Scientist: The target is a cupin type-2 domain-containing protein from Corynebacterium, and the binder is a 90-residue minibinder. How does the starting design sit?

Target sequence: MSFHDVIAAAPAPVDGDGPAVQRLQTADGVNLIAMRFRAGQSLPDHRAAHPILVQCMEGRVRFSVGDRTETLTPGRVAHLPSMVPHRVDADEDSVFLLSMLT

Starting design: QESLEEAIEKALKSWVYNMLDYLDIQADDELEIFEERGKASQDSINFLEYIAERLENYMQKFSKKKDPEMYEQVKKLYEKFKRILKVIKQ

Backbone model:
Amino acid sequence: MSFHDVIAAAPAPVDGDGPAVQRLQTADGVNLIAMRFRAGQSLPDHRAAHPILVQCMEGRVRFSVGDRTETLTPGRVAHLPSMVPHRVDADEDSVFLLSMLT
Amino acid sequence: QESLEEAIEKALKSWVYNMLDYLDIQADDELEIFEERGKASQDSINFLEYIAERLENYMQKFSKKKDPEMYEQVKKLYEKFKRILKVIKQ
């Protein structure tokens, strides 16, 4: 059993265009990555090698796939298959959880 | 007025600047998955090759003199991706 307080475990914010990132777990069919965005930071279009679940744990981010964009706030989860291009844009200071289904 | 080629190069530069820390973790994750399972999926290999190619394009198109710290970070990450690819494709 592993336990993660994602908001507390998320790294301190960094300067620049992209978020601070912290690996929380690599085991048992799931890899967990916490990210801290300042408002205006982004992960530009990219792909993941594995299917992912994404959640905004605190704040507000926009999650985009092609021409479709969903706002993620606490309580919403998005699923995406491997190798599908996507991007994340933070509208507010945010904590974002990426769960890679390995 | 910006040419199409200049716009593409600016987009590559911006993408690299945003993605370095995330890509470093993704590389570590792919190696650890391989170490745990003894194999890597084709999607993992394709991902690592795609990223290595983009990092190589950055180093070919942008002078070390313009941003030496970023260039060295990109080079280090590129070499990391290449080492991992060599290990997992054996």
């Amino acid at each position: 059993m592993s336990f993660h307080d994602v908001i507390a475990a998320a790294p301190a914010p960094v300067d620049g265009d992209g978020p601070a990132v912290q690996r929380l777990q690599t085991a048992d069919g799931v890899n967990l990555i916490a990210m801290r965005f300042r408002a205006g930071q982004s992960l530009p279009d990219h792909r993941a090698a594995h299917p992912i679940l994404v959640q905004c744990m605190e704040g507000r981010v926009r999650f985009s796939v092609g021409d479709r964009t969903e706002t993620l706030t606490p309580g919403r989860v998005a699923h995406l298959p491997s190798m599908v291009p996507h991007r994340v844009d933070a509208d507010e200071d945010s904590v974002f959880l990426l769960s890679m289904l390995t | 007025q910006e040419s199409l080629e200049e716009a593409i190069e600016k987009a590559l530069k911006s993408w690299v600047y945003n993605m370095l820390d995330y890509l470093d973790i993704q590389a570590d994750d792919e190696l650890e998955i391989f170490e745990e399972r003894g194999k890597a999926s084709q999607d993992s290999i394709n991902f690592l090759e795609y990223i290595a190619e983009r990092l190589e394009n950055y180093m070919q198109k942008f002078s070390k003199k313009k941003d030496p710290e970023m260039y060295e970070q990109v080079k280090k990450l590129y070499e990391k991706f290449k080492r991992i690819l060599k290990v997992i494709k054996q």

Colleague: Everything said here about binding comes from computed structures, not measurements. The binder's first helix makes most of the contacts. Its Trp15, Asn18 and Met19 gather around target Pro44, Tyr22 and Ile25 lie against largely nonpolar strand residues, and Asp29 and Glu32 form salt bridges with target Arg23. From the second helix, Asp43 and Phe47 reach target Met83. This design is our first reference, and mutations are always on the binder.

Scientist: What happens with Tyr22→Arg and Glu30→Lys?

Colleague: They are predicted to impair binding severely, leaving no reliable pose. Tyr22 lay against target Met35, Leu43 and His46, and Glu30 hydrogen-bonded to target His50. A charge may suit that greasy patch poorly, but either mutation could be responsible.

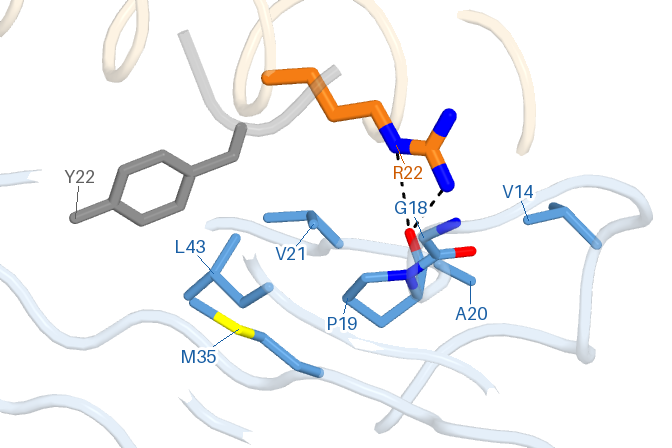
Tyr22→Arg near target Val21, Met35 and Leu43, with the old side chain gray, the new one orange and target residues blue. Each close-up shows one of several predicted models, with close polar atoms joined by dashes; the description keeps to bonds found in a majority of the models.

Scientist: And Gln26→Met?

Colleague: Predicted binding is essentially unchanged. Methionine keeps glutamine's contact with target Met100 and adds target Ile33, but binder Ile25 loses that same isoleucine, so the changes may cancel.

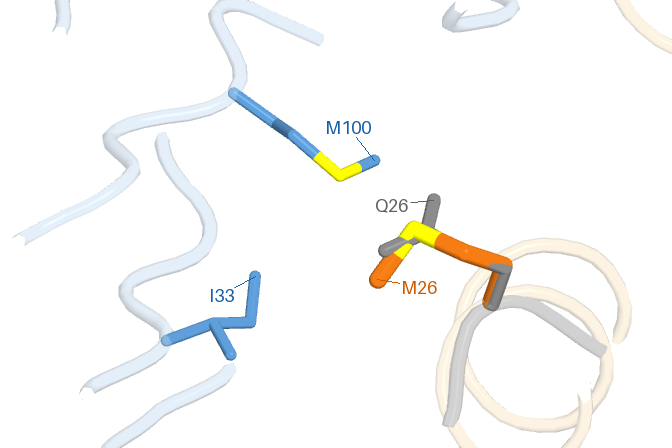
Gln26→Met beside target Ile33 and Met100.

Scientist: What about Tyr50→Glu, in the second helix?

Colleague: That is predicted to improve binding, and it becomes the reference. Tyrosine had no lasting contact with the target, whereas glutamate forms a salt bridge with target Arg47. Engaging that loop residue probably explains the gain.

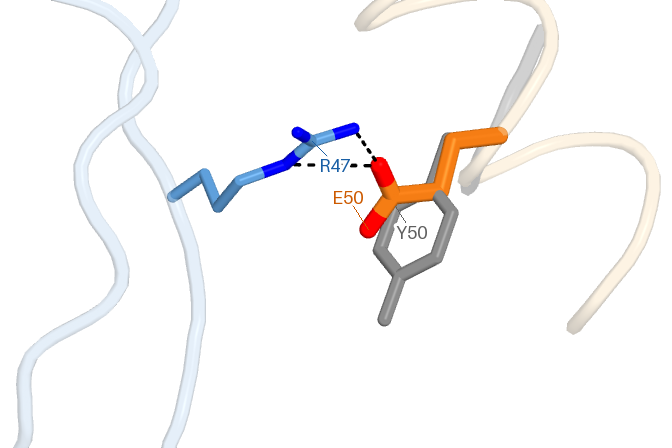
Tyr50→Glu beside target Arg47.

Scientist: How do Asp29→Asn and Arg37→Asp fare?

Colleague: They leave predicted binding about level. Asn29 replaces the salt bridge to target Arg23 with a hydrogen bond, and Asp37 loses arginine's hydrogen bond to the backbone of target Thr102. Neither original interaction seems essential.

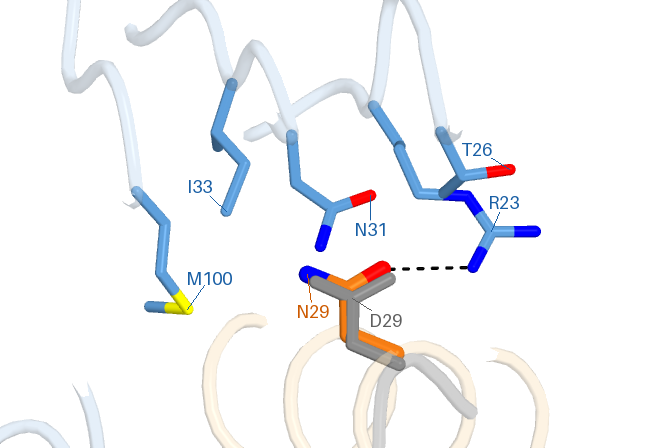
Asp29→Asn near target Arg23 and Asn31.

Scientist: And Asp29→Ser alone?

Colleague: Again, the prediction hardly moves. Serine hydrogen-bonds to target Arg23 and Asn31, both partners of the aspartate, so this position apparently needs no charge.

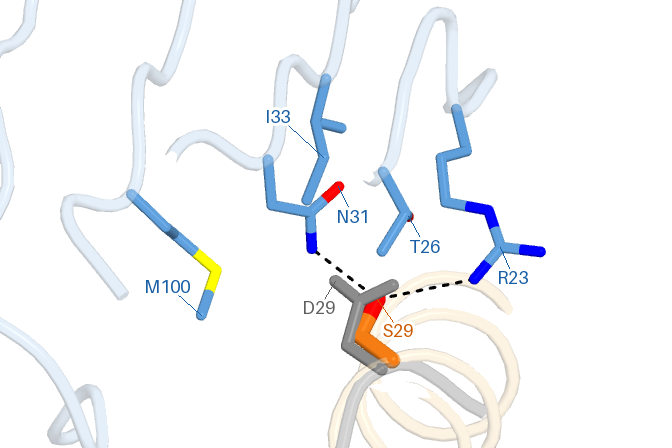
Asp29→Ser near target Arg23 and Asn31.

Scientist: What does Ile33→Glu do?

Colleague: It has little effect on predicted binding. Isoleucine touched target His50 and Thr102, while glutamate keeps only Thr102. Tolerance of a charge suggests a partly exposed site.

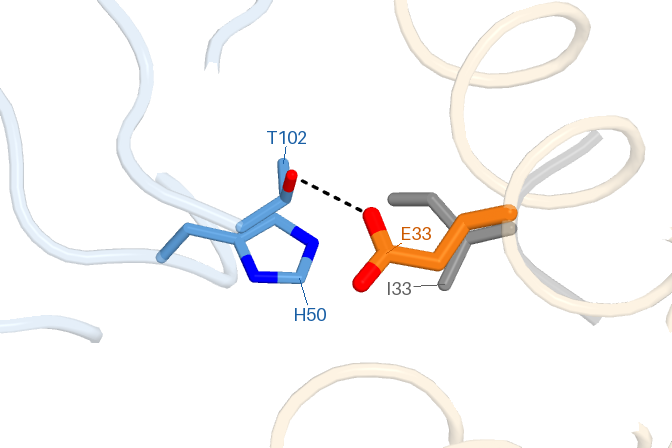
Ile33→Glu near target His50 and Thr102.

Scientist: How about Phe47→Pro with Glu50→Asn?

Colleague: This design is predicted to impair binding greatly, and no trustworthy pose emerges. Phe47 rested on target Arg47, Ala49 and Met83, and Glu50 paired with that arginine. Proline may distort the second helix, though its effect cannot be separated from the asparagine's.

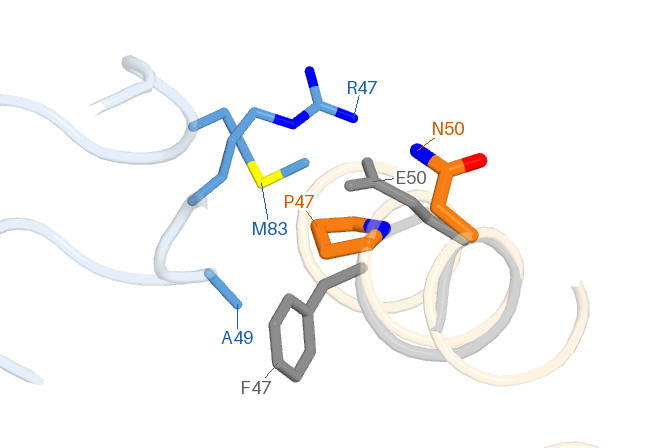
Phe47→Pro and Glu50→Asn laid onto the earlier design's pose, near target Arg47, Ala49 and Met83.

Scientist: And Glu50→Met?

Colleague: Binding is predicted to hold steady. Methionine lies against target Arg47 instead of forming a salt bridge, which suggests that reaching the arginine matters more than matching its charge. The reference keeps Glu50.

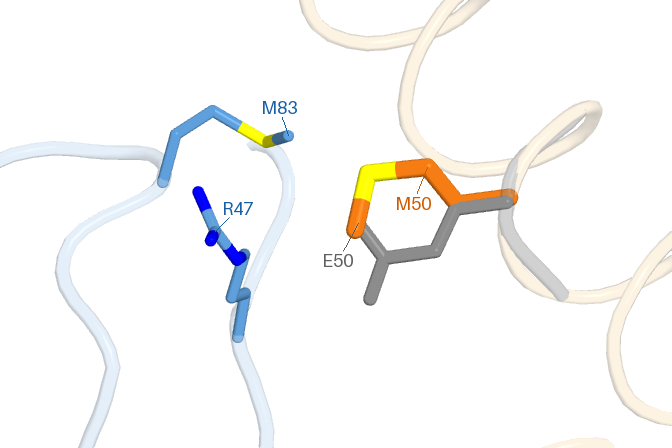
Glu50→Met near target Arg47 and Met83.

Scientist: What comes of Asp21→Trp and Asp43→Val?

Colleague: Together they are predicted to impair binding sharply. Trp21 presses on target Val21, which aspartate only grazed. Val43 keeps target Met83 and adds Ala49, but loses the hydrogen bond to Ser82. These contacts don't explain so large a drop.

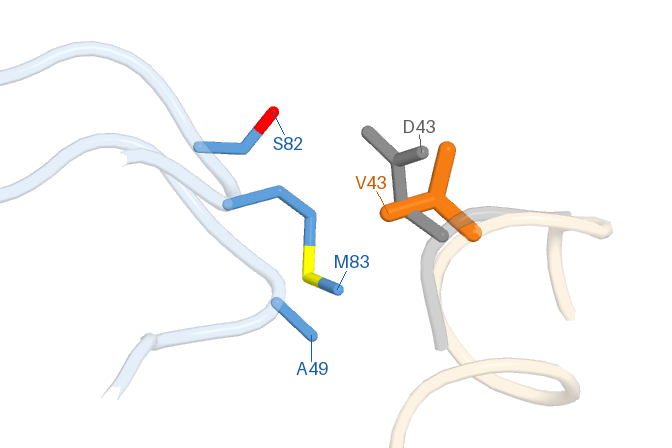
Asp43→Val near target Ala49, Ser82 and Met83.

Scientist: What about Ile33→Leu with Phe47→Val?

Colleague: The pair is predicted to improve binding, and both enter the reference. Leu33 keeps target Thr102 but leaves His50, and Val47 keeps target Ala49 and Met83 but leaves Arg47. Elsewhere, binder Asn18 gains hydrogen bonds to target Asp17 and Ser42, while binder Asp43 loses its bond to target Ser82. The helices may settle better, though neither mutation can take sole credit.

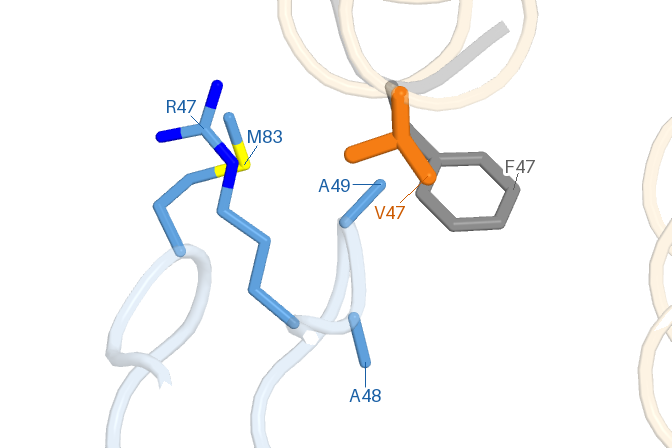
Phe47→Val near target Arg47, Ala49 and Met83.

Scientist: And Met19→Leu with Asp29→Ile?

Colleague: These are also predicted to improve binding, giving a new reference. Leu19 keeps methionine's contacts with target Leu43, Pro44 and His46. Ile29 gives up the salt bridge to target Arg23 and nestles against Asn31 and Met100. Added nonpolar contact plausibly helps, but the leucine may contribute too.

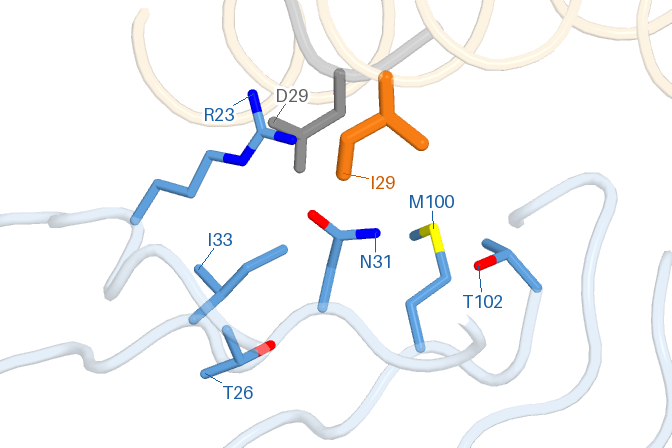
Asp29→Ile near target Arg23, Asn31 and Met100.

Scientist: What do Ser14→Arg and Met70→Leu bring?

Colleague: No appreciable change in predicted binding. Serine only brushed target Pro44, whereas arginine forms a salt bridge with target Asp17 and a hydrogen bond with Ser42. It also approaches the positive target Arg87, and binder Asn18 loses its bond to Asp17, perhaps offsetting the gains. Position 70 makes no stable target contact either way.

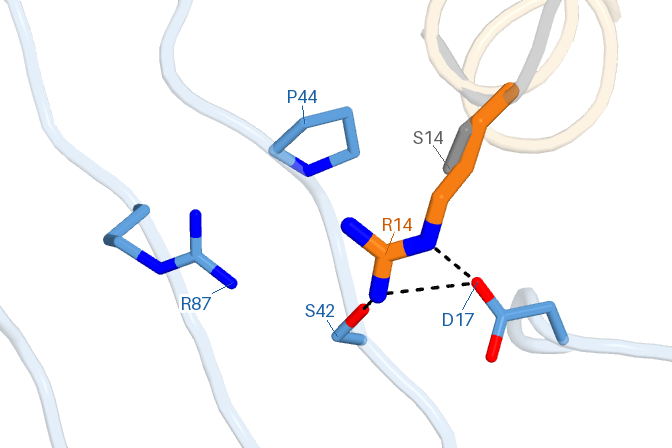
Ser14→Arg near target Asp17, Ser42 and Arg87.

Scientist: How do Trp15→Ile and Glu30→Leu do?

Colleague: They are predicted to impair binding heavily. Tryptophan covered target Pro44 and hydrogen-bonded to the backbone of Asp45, but isoleucine lacks a side-chain donor and scarcely reaches the proline. Leu30 cannot make glutamate's hydrogen bond to target His50. Either loss could matter.

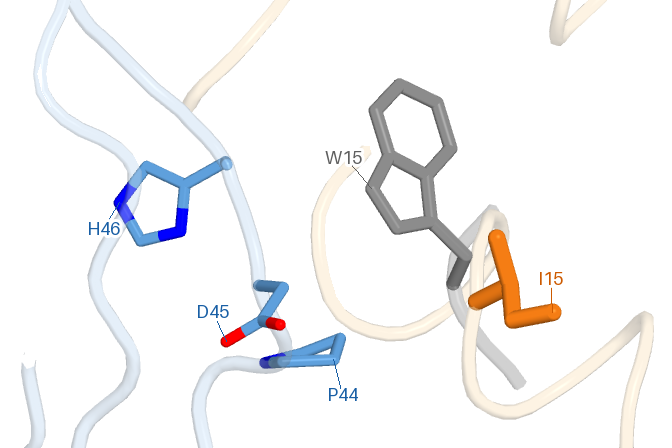
Trp15→Ile near target Pro44, Asp45 and His46.

Scientist: And Asp21→Asn with Asp43→Asn?

Colleague: Predicted binding stays comparable. Position 21 loosens its contact with target Val21, while position 43 keeps target Met83 and adds Ala49. Neither seems to need its charge.

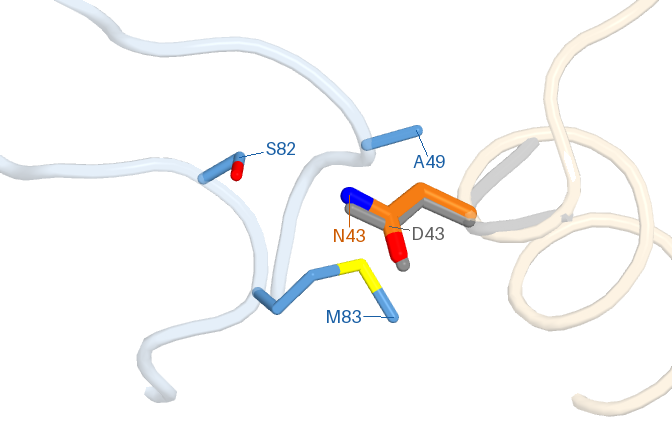
Asp43→Asn near target Ala49, Ser82 and Met83.

Scientist: What if Asp21→Asn comes with Gln90→Ser?

Colleague: That is predicted to be neutral too. Asn21 again just skims target Val21, and neither residue at the binder's C-terminus holds a target contact.

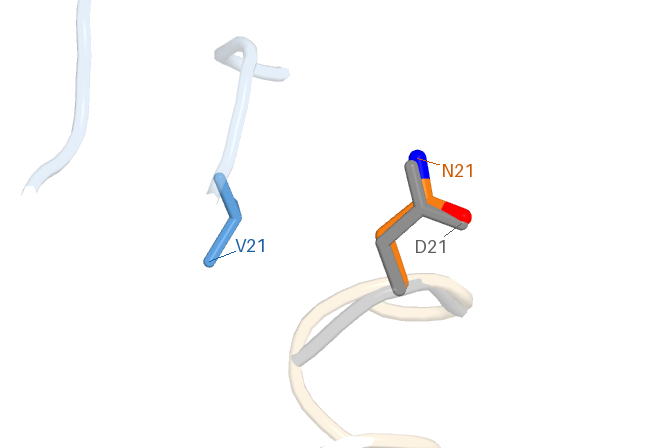
Asp21→Asn beside target Val21.

Scientist: How about Gln26→Met with Gln60→Lys?

Colleague: The modelled binding is much the same. Glutamine 26 here only grazes target Arg47, Ala48 and Met100, and methionine settles on Ala48, apparently adding little. Position 60 stays out of the interface.

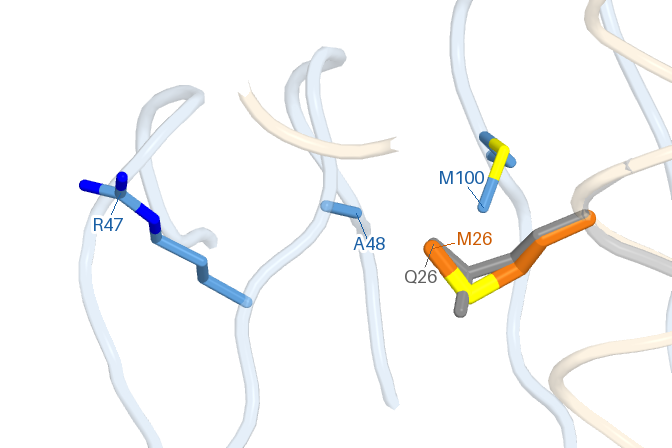
Gln26→Met near target Arg47, Ala48 and Met100.

Scientist: And Ser14→Glu with Arg37→Lys?

Colleague: They make no clear difference to predicted binding. Glu14, like serine, hardly meets target Pro44. Lys37 loses the hydrogen bond to the backbone of target Thr102, which again looks dispensable.

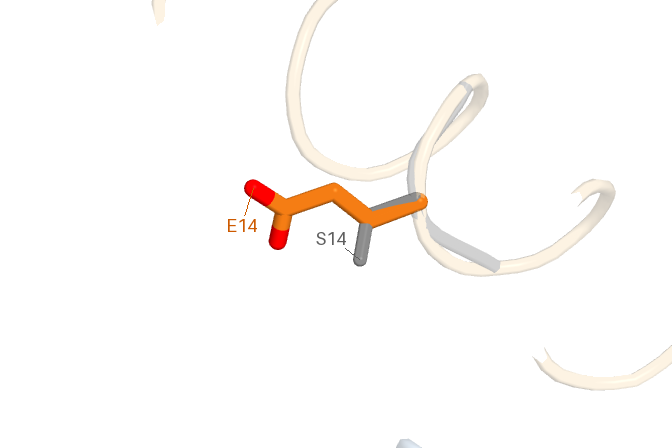
Ser14→Glu, with no target residue close enough to be drawn.

Scientist: Which design is best overall?

Colleague: The one carrying Met19→Leu, Asp29→Ile, Ile33→Leu, Phe47→Val and Tyr50→Glu. It is predicted to improve binding greatly over the start, with a confidently modelled interface.

Its sequence is: QESLEEAIEKALKSWVYNLLDYLDIQADIELELFEERGKASQDSINVLEEIAERLENYMQKFSKKKDPEMYEQVKKLYEKFKRILKVIKQ

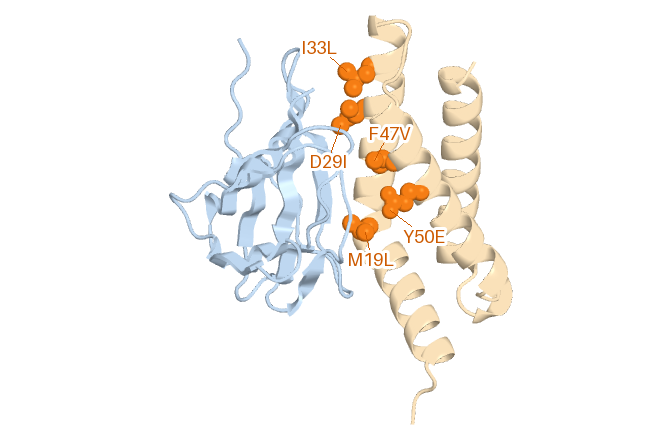
The whole final complex, with the target pale blue, the binder pale orange and side chains that differ from the start as orange spheres.

Scientist: So what does this target want from a binder?

Colleague: The predictions favor a first helix with Trp15 and Leu19 against target Pro44, and Asn18 hydrogen-bonding to target Asp17 and Ser42. Further along, they favor aromatic Tyr22 over target Ile33, Met35 and Leu98, nonpolar Ile25 and Ile29 on the strands, and Leu33 by target Thr102. Polar Glu30 and Glu32 meet target His50 and Arg23, respectively. On the second helix, compact Val47 suits target Ala49 and Met83, and position 50 does well with glutamate or methionine reaching target Arg47.

Binder positions 14, 26 and 37 look tolerant. The combinations to avoid are positive charges at 22 and 30, aliphatic residues at 15 and 30, proline at 47 with asparagine at 50, and tryptophan at 21 with valine at 43. Each large predicted loss comes from a pair, so no single mutation can be blamed.